Mutating a minibinder against a Cys-tRNA(Pro)/Cys-tRNA(Cys) deacylase

A leucine on one strand of the target, touched by a helix and two strands of the binder, lay at the centre of this site. The target was a Cys-tRNA(Pro)/Cys-tRNA(Cys) deacylase from Paenibacillus, or possibly one domain of it, and the binder had 70 residues. All structures and binding outcomes described here came from computation, not measurement.

Target sequence: MDMNALTKLLTEKKADFEILNHDKPIYTLSDASLYFDVAYAVPNLILNTDKGFYSLLISGSRGRADLDSLKEILHCSSVTLANKKQVMDQTGYKPGELPLIGLSIPYVFDRLLLQHPFVYGGLGNPLSTLKINPYDLKKLIQPIAEI

Starting binder: SERLVDIGEFDPEDIYELEDLLEEEGIGDPAIVIYKDRRGRSKMAFRLDTEEEFRIAKRIVDEYRRRKAQ

That leucine was L81. The binder's first helix ran past it toward target N83 and K84, while its second and third strands lay against target residues 66 to 68 and 79 to 81. Each design added a mutation to the parent sequence, the best binder up to that point, and was compared with it.

Design 1. S42->M replaced a serine on the binder's third strand that hydrogen-bonded to target D66 and to the backbone of L67 and D68. The mutation gave a predicted affinity that was severely compromised, and the parent sequence was kept. No reliable bound arrangement emerged. Methionine probably could neither replace the hydroxyl's bonds nor fit so close to the target backbone.

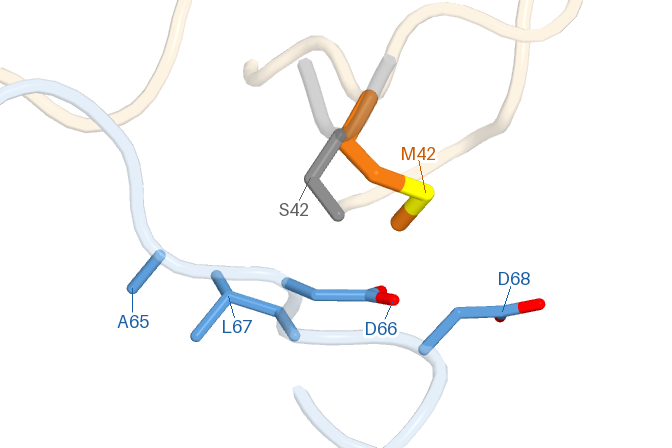
S42->M with target A65, D66, L67 and D68, showing the old side chain in gray, the new in orange and the target's residues in blue. Dashes in these pictures mark polar contacts in a single prediction; the text counts only contacts that most of the models share.

Design 2. M44->Q altered a third-strand methionine that rested on target L81. It seemed favorable to predicted binding and became part of the parent sequence. The glutamine lay against target T80 and hydrogen-bonded to the L81 backbone, while binder I32 gave up its own backbone bond to L81. Binder P12 now reached L81, and E9 bonded to target R64. An amide of about methionine's length may have suited this spot because it could satisfy the exposed backbone of a strand.

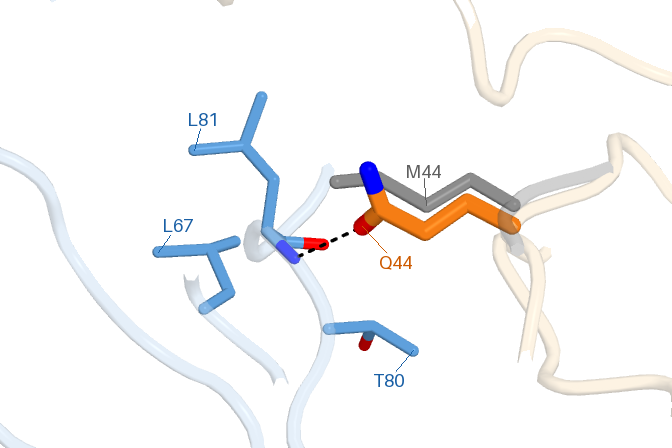
M44->Q with target L67, T80 and L81, the old binder superimposed on the new pose.

Design 3. E19->Q removed the charge from a first-helix glutamate that lay against target N83 and K84 and bonded to the K84 backbone. The modelled result was a probable tie, so the parent sequence stood. Glutamine preserved these contacts, suggesting that reach and hydrogen bonding mattered more than charge, even beside a lysine.

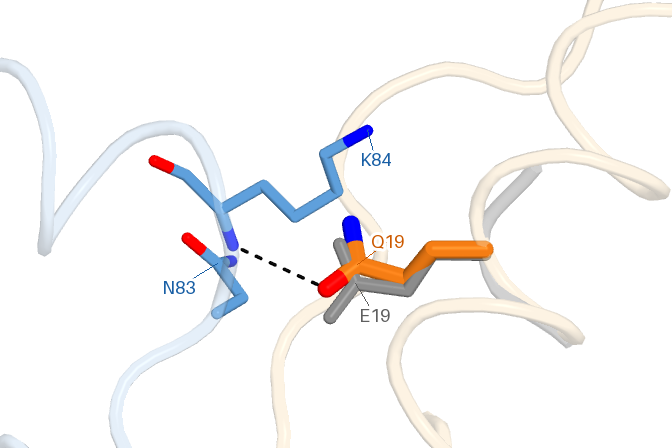
E19->Q beside target N83 and K84.

Design 4. E19->T put a short, branched residue in place of the same glutamate, the partner of target N83 and K84. Predicted affinity fell steeply, and the mutation was dropped. The binder sat differently, with threonine only grazing target L81 and N83. Threonine was probably too short to reach the K84 backbone as glutamate and glutamine had, and it is also less suited to a helix.

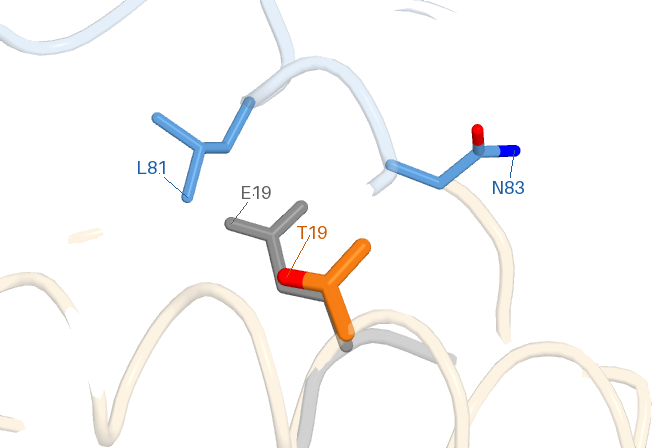
E19->T near target L81 and N83, with the old binder overlaid on the new pose.

Design 5. I32->L rearranged a second-strand side chain that pressed on target T80 and N83. In the model it appeared strongly unfavorable to binding, and it was not retained. Leucine touched L81 and N83 instead, and binder Y16 lost its hydrogen bond to the backbone of target A82. The two isomers are equal in size, so the likely cause was shape, perhaps together with isoleucine's greater preference for strands.

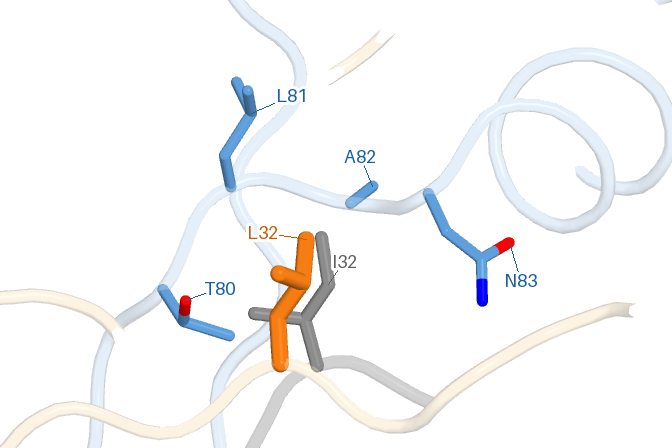
I32->L among target T80, L81, A82 and N83.

Design 6. I15->L made the same exchange in the binder's first helix, where the isoleucine leaned on target L81. The prediction was a probable major impairment, leaving the parent sequence in place. Leucine still met L81, but the bond from binder Y16 to target A82 again disappeared. Moving the branch point may have disturbed how the helix settled over L81.

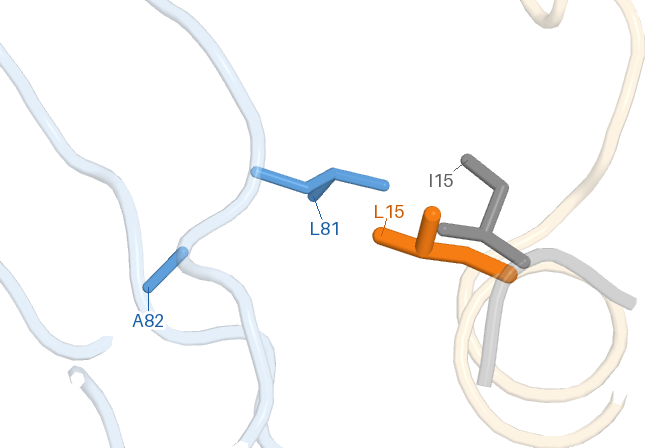
I15->L next to target L81 and A82.

Design 7. I15->V shortened this neighbor of target L81 by one carbon while keeping its branching. The computed affinity was badly compromised, and isoleucine stayed. Valine still touched L81, but binder P12 lost L81, P30 lost its bond to target N83, and I32 lost T80. Binder F10 gained contacts with target L45, A65 and L67, apparently without compensating. Taken with the leucine result, this suggested that both volume and shape counted at position 15.

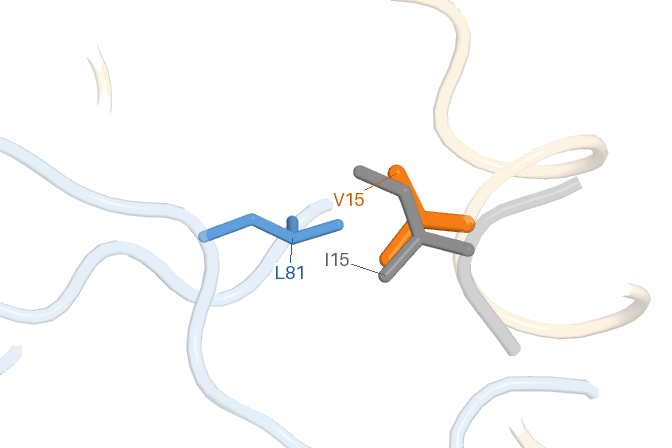
I15->V against target L81.

Design 8. D62->E lengthened an aspartate in the binder's second helix that had no lasting contact with the target. It seemed inconsequential for predicted binding and was not carried forward. The glutamate also stayed clear of the target, so an extra methylene with the same charge presumably had little to influence.

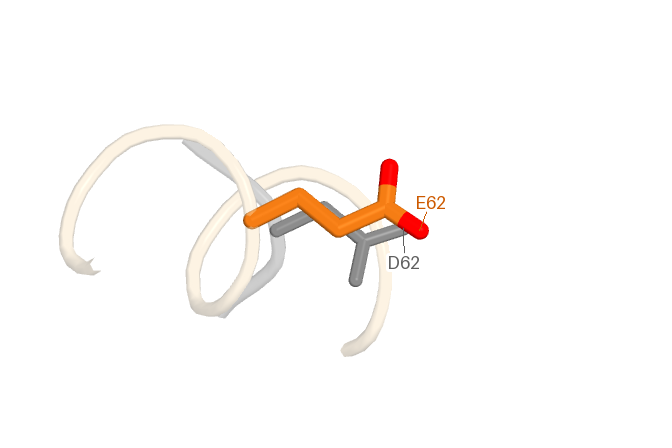
D62->E, with no target residue near enough to draw.

Design 9. A31->G removed the methyl group from a binder loop residue that only brushed target N83. The computed outcome was a probable draw, and the parent sequence was unchanged. Glycine made no persistent contact, and binder D29 gained a hydrogen bond to N83. The bond between binder Y16 and target A82 was lost here too, so its loss alone was unlikely to explain designs 5 and 6.

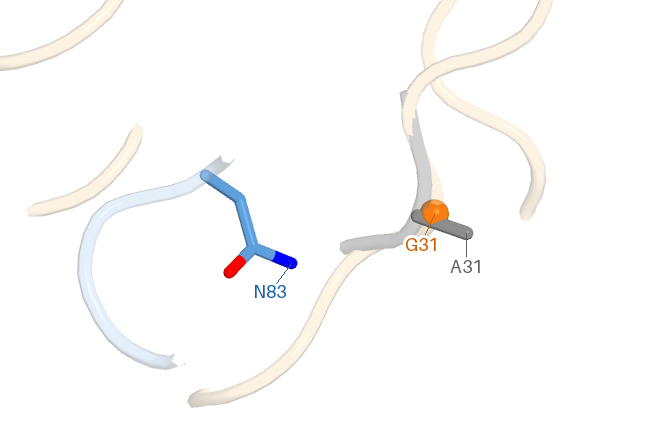
A31->G near target N83.

Design 10. Y64->V exchanged an aromatic residue in the binder's second helix, out of regular contact with the target, for a small branched one. Predicted affinity was conserved, and the tyrosine was kept. Valine did not engage the target either, which probably explained why so large a chemical change mattered so little.

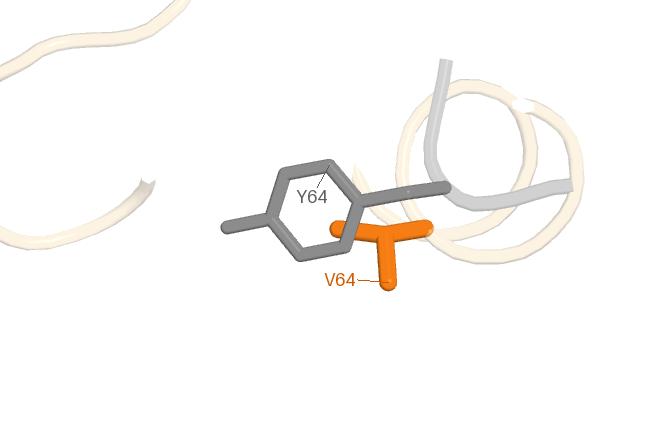
Y64->V, with no target residue within drawing distance.

Design 11. I34->P changed a second-strand isoleucine that lay on target T80. The mutation appeared favorable to modelled binding and joined M44->Q in the parent sequence. Proline covered target S78 as well as T80, and binder S42 came to rest against target D68. Proline often disrupts strands because it lacks a backbone NH, but here its compact ring may have fitted the small hydroxyl-bearing residues opposite and steadied the local backbone.

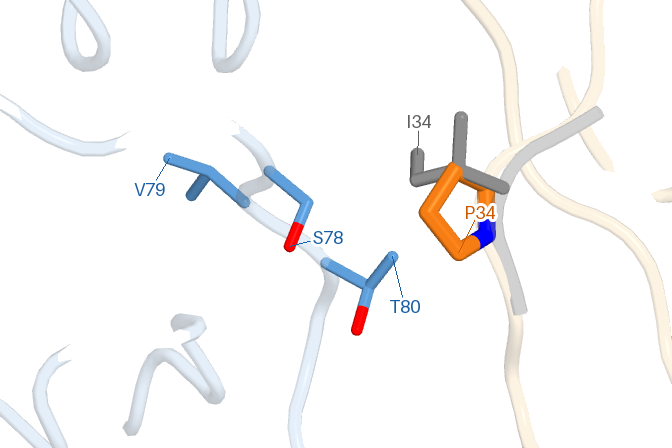
I34->P facing target S78, V79 and T80.

Design 12. F10->M replaced a phenylalanine in the loop before the binder's first helix, where it made only glancing contact with target R64. The predicted effect was probably nil, and the mutation was set aside. Methionine skimmed R64 in the same way, while contacts shifted a little around binder Y16 and S42. The aromatic ring did not appear to be needed for recognition.

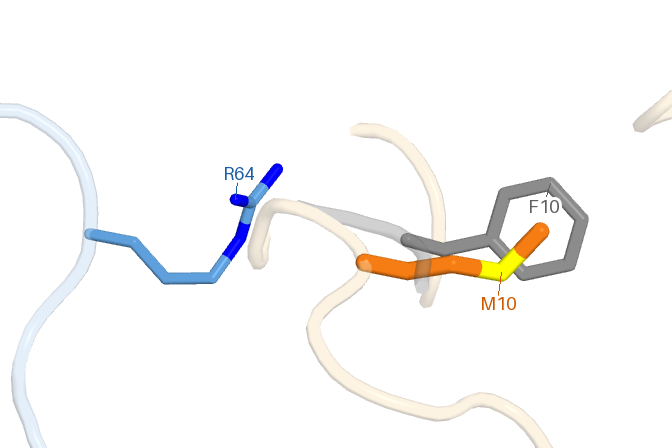
F10->M near target R64.

Design 13. G8->S added a side chain in the same binder loop, at a position with no stable target contact. It gave an improved predicted affinity and was adopted into the parent sequence. Serine itself scarcely reached target R64. Elsewhere, the backbone of binder S42 bonded to target D68, Q44 met target L67, and Y16 regained contact with target N83. The serine's own contacts did not explain the gain, although replacing glycine might have made the loop less flexible.

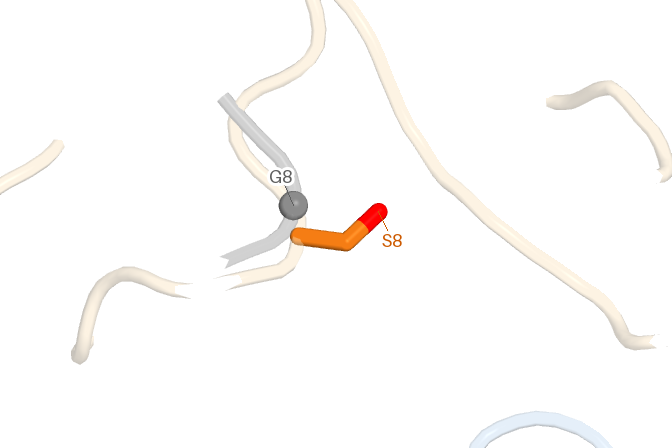
G8->S, with no target residue close enough to show.

Design 14. E13->K reversed the charge of a first-helix glutamate that touched target T28 and L29 and bonded to the L29 backbone. This seemed to make little difference to predicted binding, and glutamate was retained. Lysine kept only the contact with T28. The bond to L29 was therefore probably a minor contribution from the rim of the interface.

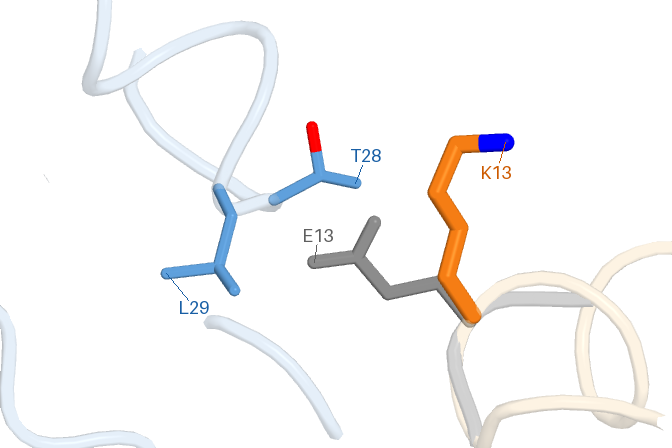
E13->K beside target T28 and L29.

Design 15. I15->Y placed a large aromatic group where the binder's isoleucine met target L81. The model indicated a probable severe impairment, and the parent sequence was kept. Tyrosine still touched L81, and the backbones of binder S8 and F10 bonded to target R64. However, binder S42 lost its backbone bond to target D68, and Q44 lost L67. With an isomer, a smaller residue and a larger one all faring poorly, the space seemed closely matched to isoleucine.

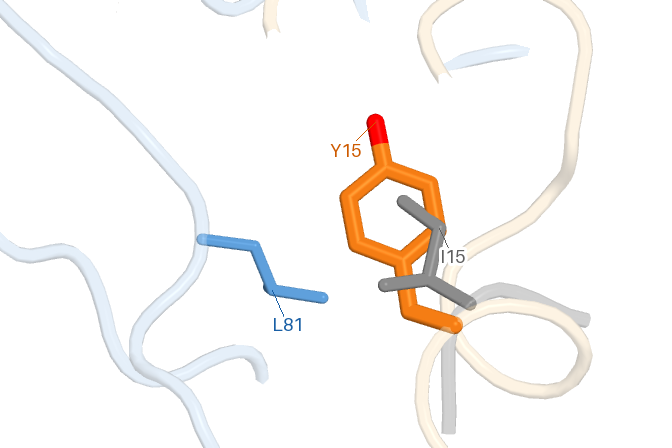
I15->Y against target L81.

Design 16. S42->V substituted for the binder serine, which by then bonded to target D68 and K71 through its side chain and to D68 through its backbone. Predicted affinity was compromised, and serine remained. Valine touched both residues but bonded to neither, and binder Y16 and Q44 lost their contacts with target N83 and L67, respectively. As with methionine, a larger nonpolar group seemed a poor substitute for a hydroxyl at this polar patch.

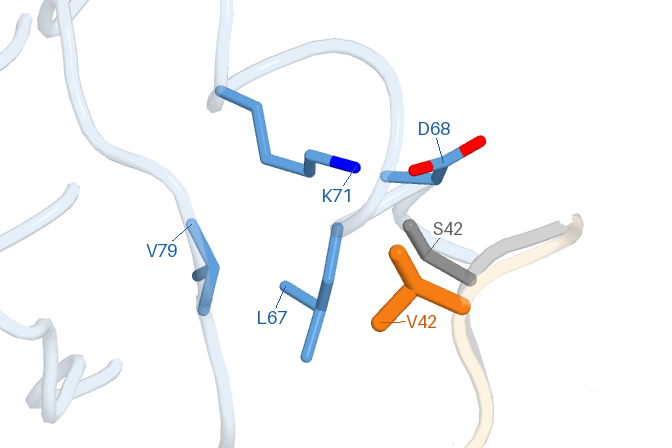
S42->V with target L67, D68, K71 and V79.

Design 17. D29->N neutralized a binder loop aspartate that lay against target K85. It appeared immaterial to computed binding and was not taken forward. Asparagine held the same contact, although binder Y16 slipped off target N83. The aspartate had formed no salt bridge with K85, so its charge had probably contributed little.

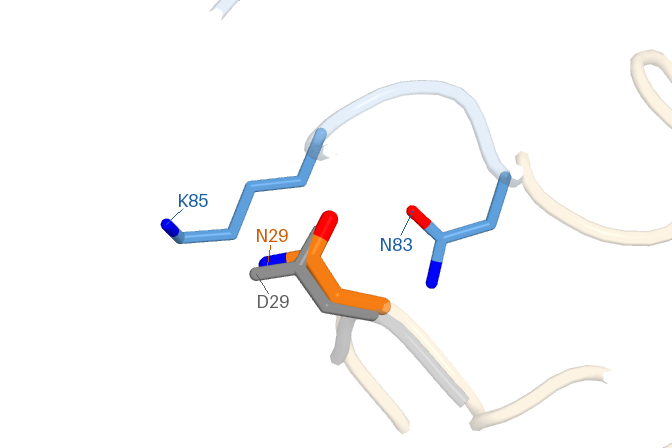
D29->N near target N83 and K85.

Design 18. V33->F enlarged a second-strand binder residue that lay just within reach of target T80. The prediction was a probable tie, and valine was kept. Phenylalanine made equally slight contact, and binder Y16 again left target N83. Side chains alternate sides along a strand, so this one probably pointed away from the face that positions 32 and 34 presented to the target.

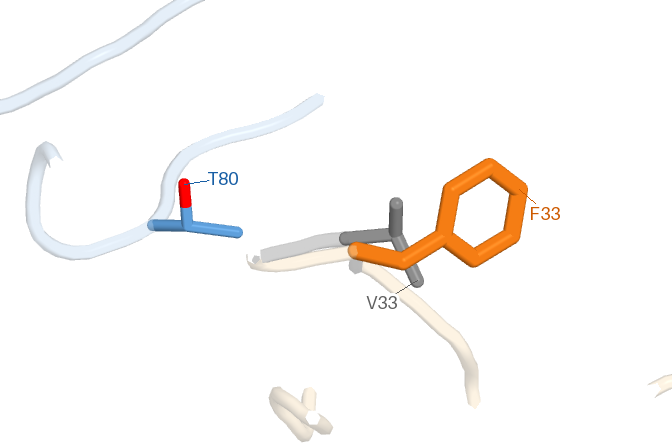
V33->F near target T80.

The best binder overall was design 13, which combined G8->S + I34->P + M44->Q. Its predicted binding was far better than that of the starting binder, and its interface was modelled with confidence.

Final binder: SERLVDISEFDPEDIYELEDLLEEEGIGDPAIVPYKDRRGRSKQAFRLDTEEEFRIAKRIVDEYRRRKAQ

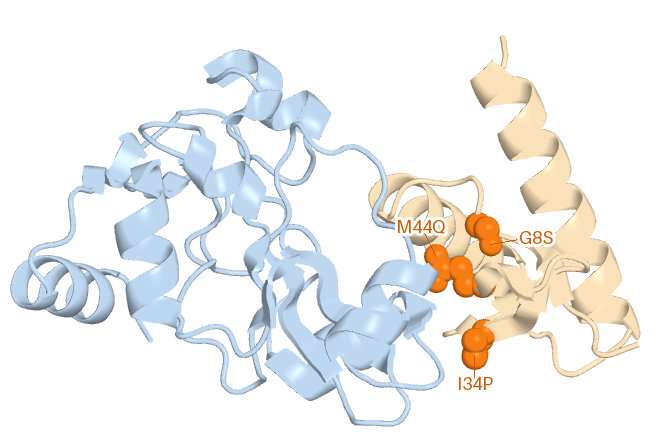
The whole final complex, with the target in pale blue, the binder in pale orange and the side chains that differ from the start as orange spheres.

The predictions favored a binder that combined a close nonpolar fit around target T80 and L81 with hydrogen bonds to the target's backbone and polar side chains. The fit came from isoleucine at binder positions 15 and 32 and proline at 34. The polar side called for glutamine at 44 to meet the L81 backbone, serine at 42 for D68 and K71, and a long polar residue, glutamate or glutamine, at 19 for the K84 backbone. Serine was preferred to glycine at 8, for uncertain reasons. Binder P12 and Y16 also covered target L81, and binder D11 and D20 formed salt bridges with target R64 and K84, respectively, but none of these was tested by mutation.

The changes to avoid, according to the predictions, were resizing or reshaping the isoleucine at 15, leucine at 32, a short branched residue at 19, and nonpolar residues at 42. Binder positions 10, 13, 29, 31, 33, 62 and 64 each tolerated the substitution tried. Exact shape at the centre of the site appeared to matter more than charge at its edges.